Scientist: The target is a PTS EIIA type-4 domain-containing protein from unclassified candidate division KSB1.

Target sequence: MIGGIVVTHGPIASAAIEAAETILGETKNIHPVTTTNSSLKSVIQELEDIISRNNRDQGLIIMVSLKGGTCWNSAVSVARQHKNVEVVSGVNLPMIISFLTKRDVLPLGELAETIRNNGIRGIDRA

Starting binder: HPLVRRMRRTARRLQRLFDRSGHPDKALPYALYYIREDIDEAERLAAAIAASGGGRRSRHNAVVFRRLAANIERQLRRVERRLAQ

Computed backbone of the complex, before any changes:
């Protein structure tokens, strides 16, 4: 099972995962991380700990809220250390739902591109 | 493709059941929406497989199609169980 980490400033990650669970039912191997009041080094260590416990041979995707800060920088730094870790920014509920429904369907690289595209497709204007 | 048509009929039936029942679980319409998105993707994969002459890409798409269809059917069963609650 491809693992997931959602990294956000503030408590958005756990709230987003909870919302996805109410829509899809049970969720497994998807982990919230908040960067509020945390150093870059502390967040990197938390990501490495999650990866060491949850990154099997199928890989892991780090879905971050924002570029330009600790979320993005920690995720990119960690992904450089592992050949089977992907990073996608701009996480939203459509992206998380796509991840949870497609992670058993697609290999890691295709999954990362698919959830990026589905996150974008979930944004529209009436 | 017969499997795509069957899954789409099931999704429509469950949507009608939800609409008719007044079921309180407001998450069910979202679940059905994303199931329909996945059925559309399965349809595109089936068309791509039919249009190709075989080879590595066609074999890859066939694996993805079978896995996607299995996930769609699992999600449809989950929605049906939730509707029965």

Colleague: All structures and outcomes here come from a prediction model and may not reflect real binding.

Scientist: Binder N71, in helix 3, hydrogen-bonds to the backbone of target T101 and rests against target V105. Is N71D an improvement?

Colleague: No, it's predicted to be a large step backward, with no reliable placement on the target. Aspartate probably fails to donate that hydrogen bond, and it brings negative charge near target D104.

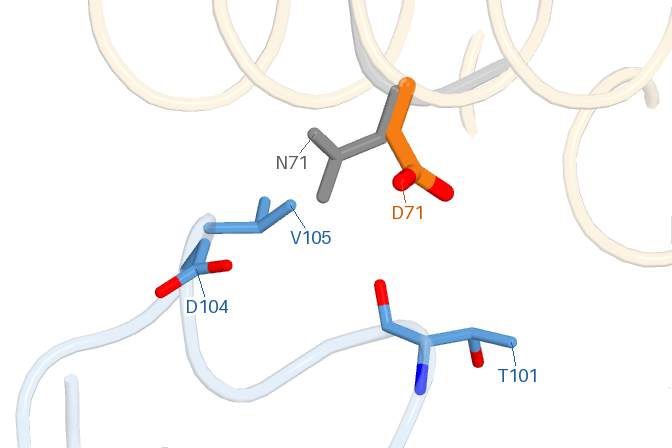
N71D beside target T101, D104 and V105, with the old side chain gray, the new one orange and target residues blue. Throughout, dashed lines are the polar contacts of just the one model drawn; the text goes by what most predictions agree on, which may be fewer bonds.

Scientist: Binder R82 hydrogen-bonds to the backbone of target T22 and I23. How would you classify R82Q?

Colleague: Predicted binding is about unchanged. Q82 makes no lasting contact, but binder R78 gains a hydrogen bond to target I23's backbone and packs against target L24, perhaps compensating. We keep the starting design.

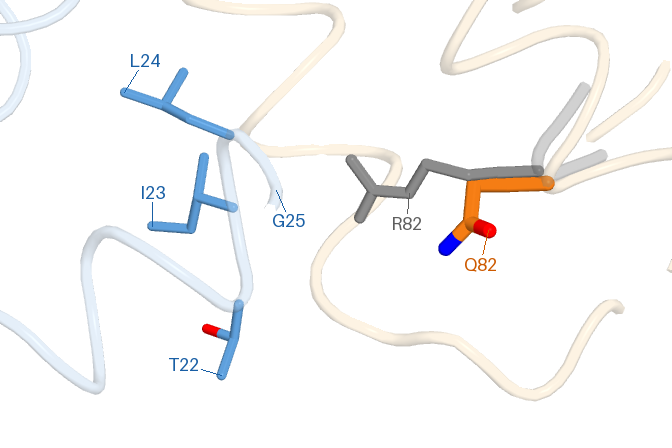
R82Q near target T22, I23, L24 and G25.

Scientist: Binder A31, in helix 2, just grazes target I23. Is A31L likely to make the binder stickier?

Colleague: No, likely far less sticky. The model finds no convincing complex, which suggests there is too little room for leucine.

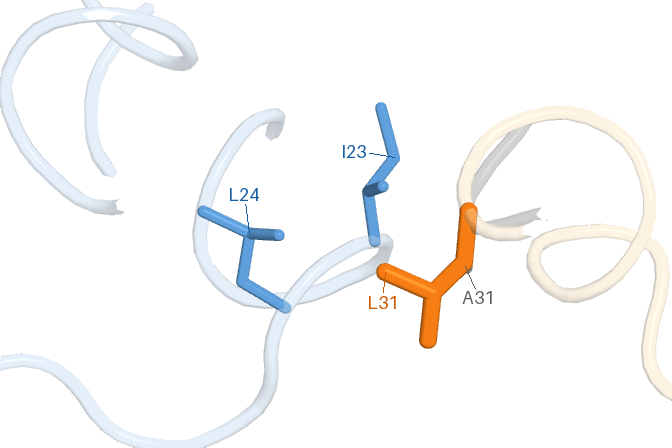
A31L near target I23 and L24.

Scientist: Binder E37 forms a salt bridge with target R121, while A70 has no regular contact. Does E37D/A70R reduce binding?

Colleague: No, it's predicted to increase it, and this becomes the working design. D37 keeps the bridge on a shorter side chain, and R70 stays off the target. The contacts don't explain the gain, and neither mutation can be credited alone.

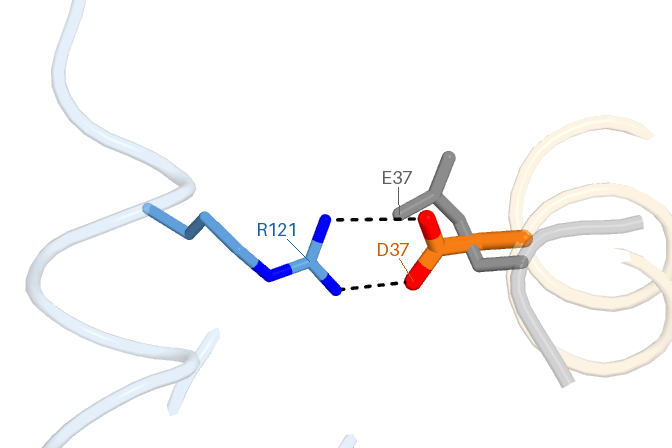
E37D beside target R121.

Scientist: Binder H1 has no steady contact, and Q75 brushes target L24 and T101. Does H1N/Q75R improve on the working design?

Colleague: Yes, it's a predicted improvement, and we carry both forward. N1 stays off the target, while R75 packs against target T101. Binder L68 and N71 gain packing on target V105, though binder R78 loses its hydrogen bond to target L24. Helix 3 may sit more snugly, but the two mutations aren't separated.

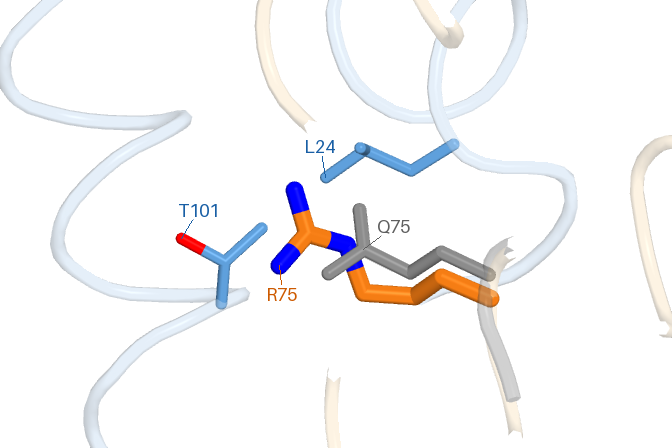
Q75R near target L24 and T101.

Scientist: Binder R67 leans on target V105, and R78 now pairs with target E26. Does R67E/R78E increase binding, decrease it or leave it unchanged?

Colleague: It's expected to decrease it sharply. E67 still touches target V105, but E78 loses the salt bridge. Both put negative charge near acidic target residues, D104 and E26, so repulsion at either site is plausible.

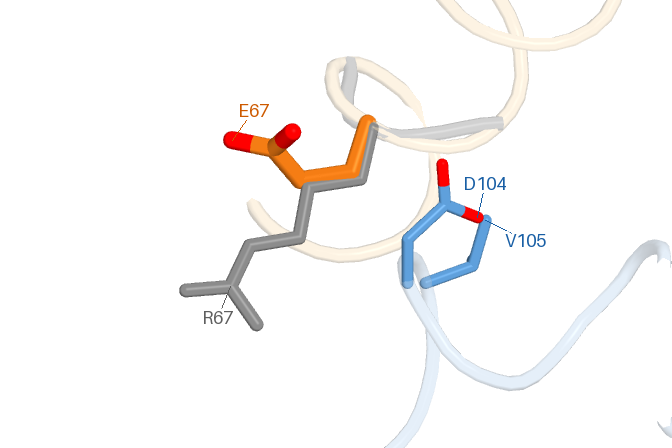
R67E near target D104 and V105.

Scientist: Binder L68 packs against target K102 and V105, and R75 against target T101. Would L68K/R75N be stickier?

Colleague: No, likely much less sticky, with no dependable binding position. Lysine may be repelled by target K102, and asparagine may be too short to replace arginine's packing.

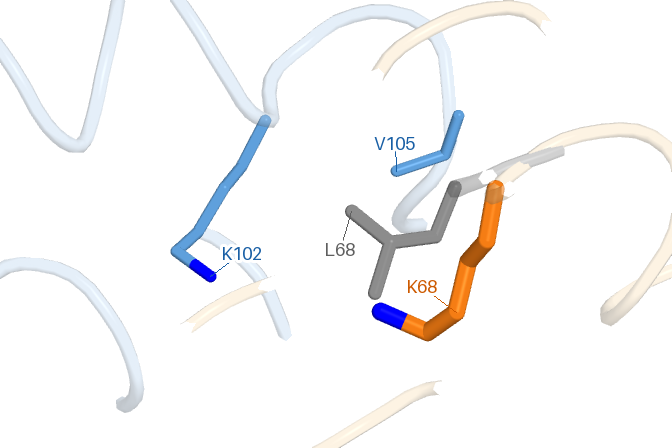
L68K near target K102 and V105.

Scientist: Binder Y30 lies against target I23. Does Y30W reduce binding?

Colleague: No, predicted binding holds. Tryptophan touches the same isoleucine, and its larger ring apparently adds nothing. The working design keeps tyrosine.

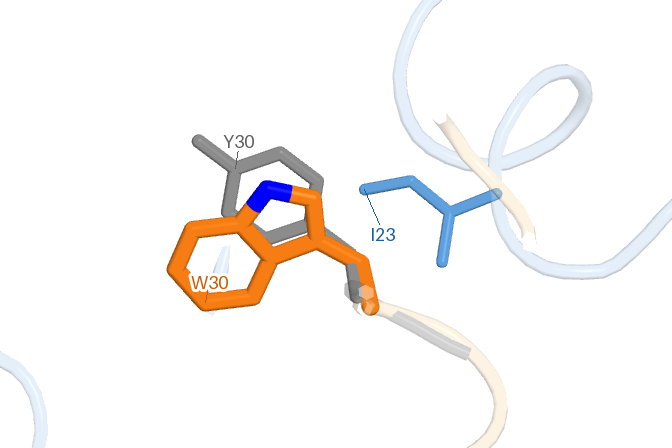
Y30W beside target I23.

Scientist: Binder D38 forms a salt bridge with target K102, and R74 forms one with target D104. Is D38Y/R74F an improvement?

Colleague: No, it's a big step backward in the predictions. Y38 hydrogen-bonds to target T101 and packs against it and K102, while F74 loses contact. Binder E41 picks up target K102, but binder R78 lets go of target E26. The new contacts seemingly can't repay the lost charge pairs.

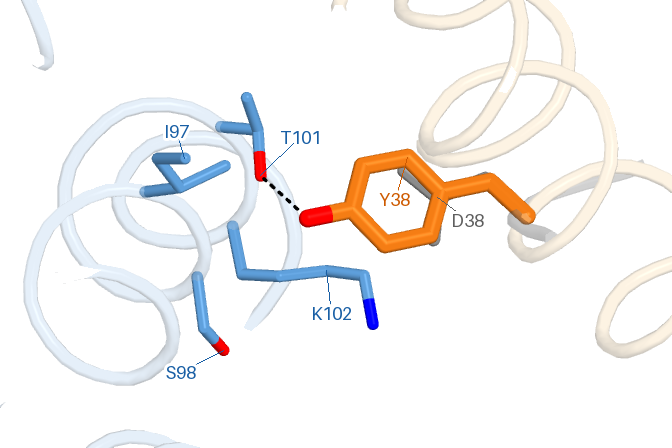
D38Y near target I97, S98, T101 and K102.

Scientist: Take binder L68, on target K102 and V105, and R75, on target T101. How would you classify L68F/R75V?

Colleague: Predicted binding is greatly decreased, and the binder has no clear placement. Phenylalanine may crowd leucine's site, or valine may lack the reach at 75 and suit a helix less well.

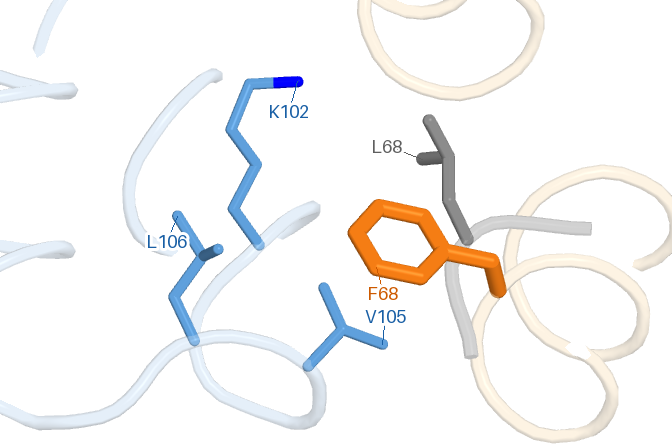
L68F near target K102, V105 and L106.

Scientist: With binder Y30 touching target I23 and R75 touching target T101, is Y30L/R75K likely to be stickier?

Colleague: No, likely far less so, and no trustworthy complex emerges. That's striking, since leucine is hydrophobic and lysine keeps the charge. Arginine's broad, flat tip may matter, but either mutation could be responsible.

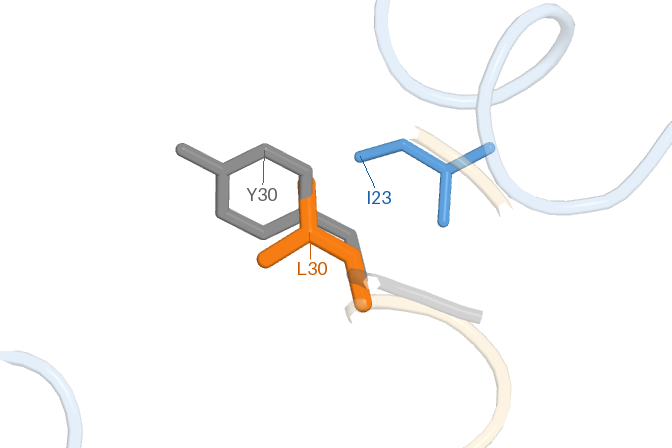
Y30L beside target I23.

Scientist: Binder A31 now packs against target I23, and R75 still meets target T101. Does A31I/R75W reduce binding?

Colleague: Yes, the model expects a large reduction and can't place the binder with confidence. Isoleucine may crowd position 31, as leucine seemed to, though the bulky tryptophan could also contribute.

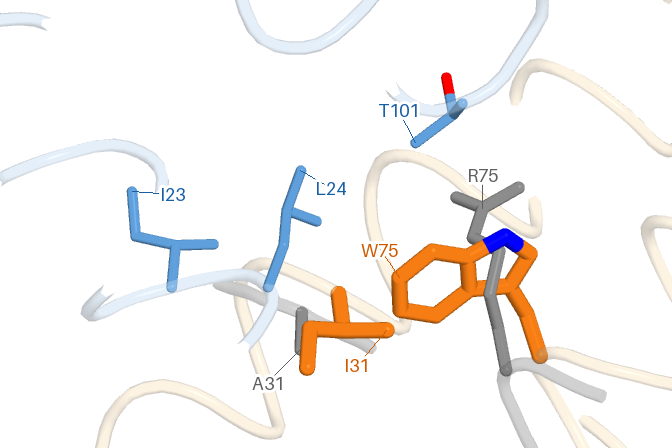
A31I/R75W near target I23, L24 and T101.

Scientist: Binder N71 now hydrogen-bonds to target D104 and the T101 backbone, and packs against target V105. Is N71S an improvement?

Colleague: Yes, it's a predicted improvement and becomes the working design. S71 keeps only the T101 backbone bond, so the gain doesn't come from added contacts. A small, neutral donor may simply fit better. Asparagine can also donate that bond, whereas charged aspartate cannot.

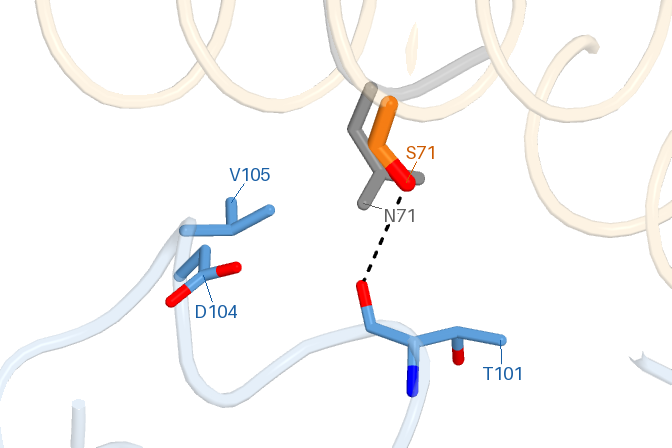
N71S beside target T101, D104 and V105.

Scientist: Binder H60 hydrogen-bonds to target E110. How would you classify H60R?

Colleague: Essentially unchanged in the model, so histidine stays. Arginine makes a salt bridge with the same glutamate, perhaps worth little more if water competes for both charges.

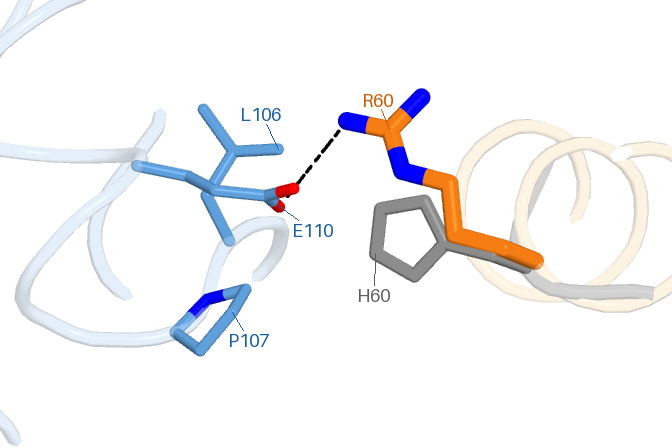
H60R near target L106, P107 and E110.

Scientist: Binder Y30 packs against target I23, and V63 has no steady contact. Would Y30A/V63R be stickier?

Colleague: No, likely unchanged, and we don't adopt it. A30 still touches target I23, and R63 makes no lasting contact. The ring looks dispensable, which casts suspicion on R75K in the Y30L/R75K mutant, although leucine could have its own problem.

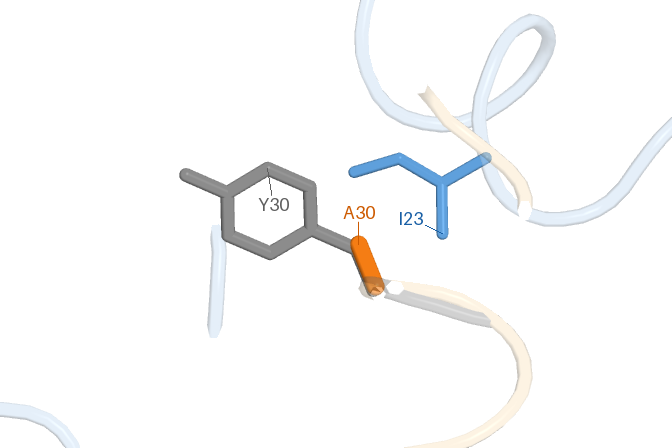
Y30A beside target I23.

Scientist: Binder L3, in helix 1, is off the interface. Does L3I/Y30A, again removing the ring from target I23, reduce binding?

Colleague: No, binding is expected to hold, and the working design stands. I3 stays off the target and A30 keeps its contact, so a methyl group seems enough there.

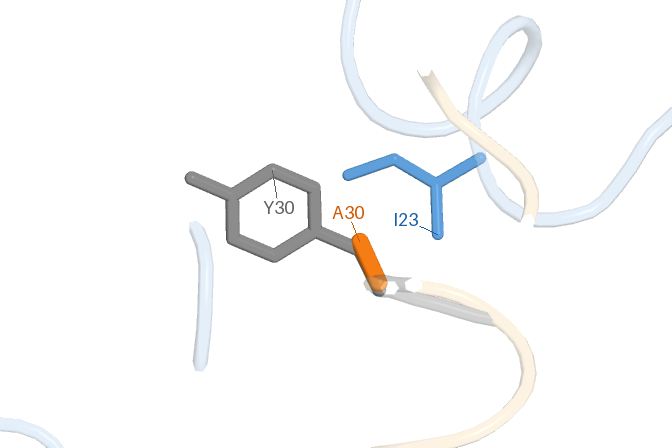
Y30A next to target I23.

Scientist: Binder A84, near the end of helix 3, has no regular target contact. Is A84R an improvement?

Colleague: No, it's predicted to be on par, so alanine stays. Arginine finds no partner on the target either.

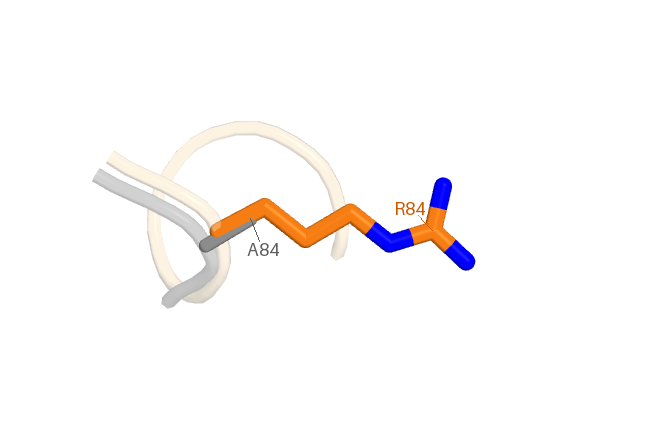
A84R, with no target residue close enough to draw.

Scientist: How would you classify Y30A/H60R, which changes the binder's contacts with target I23 and E110 together?

Colleague: Predicted binding is about unchanged, and we keep the working design. A30 touches target I23 and R60 pairs with target E110, just as in the earlier mutants.

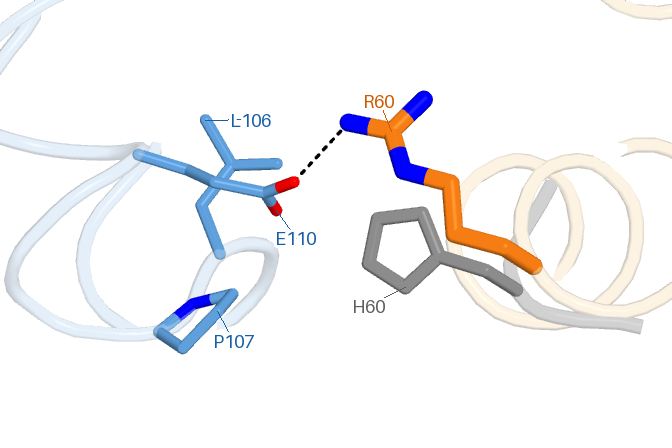
H60R beside target L106, P107 and E110.

Scientist: Which design is best overall?

Colleague: The one carrying H1N/E37D/A70R/N71S/Q75R. It is predicted to bind far better than the start, with a confidently modelled interface.

Its sequence is: NPLVRRMRRTARRLQRLFDRSGHPDKALPYALYYIRDDIDEAERLAAAIAASGGGRRSRHNAVVFRRLARSIERRLRRVERRLAQ

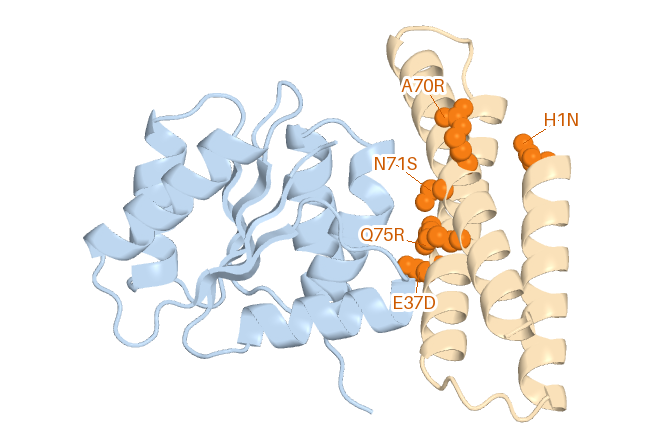
The whole final complex, with the target pale blue, the binder pale orange and side chains that differ from the start as orange spheres.

Scientist: So what does this target want from a binder?

Colleague: The predictions favor hydrophobic packing bordered by complementary charges, supplied by helices 2 and 3. Binder Y34 covers target I97, V64 meets target L106, and R67 and L68 rest on target V105. Acidic binder D37 and D38 pair with target R121 and K102, while binder R78 pairs with target E26 and H60 bonds to target E110.

They also favor a small residue at binder 31, against target I23, and a small hydrogen-bond donor at 71, facing the target T101 backbone. Leucine at 68 and arginine at 75 look worth keeping, though their replacements all came in pairs. Binder positions 30, 60 and 82 tolerate some change.

The things to avoid are bulk at binder 31, negative charge at 71, and paired mutations that remove or reverse the charges at 38 and 74 or at 67 and 78.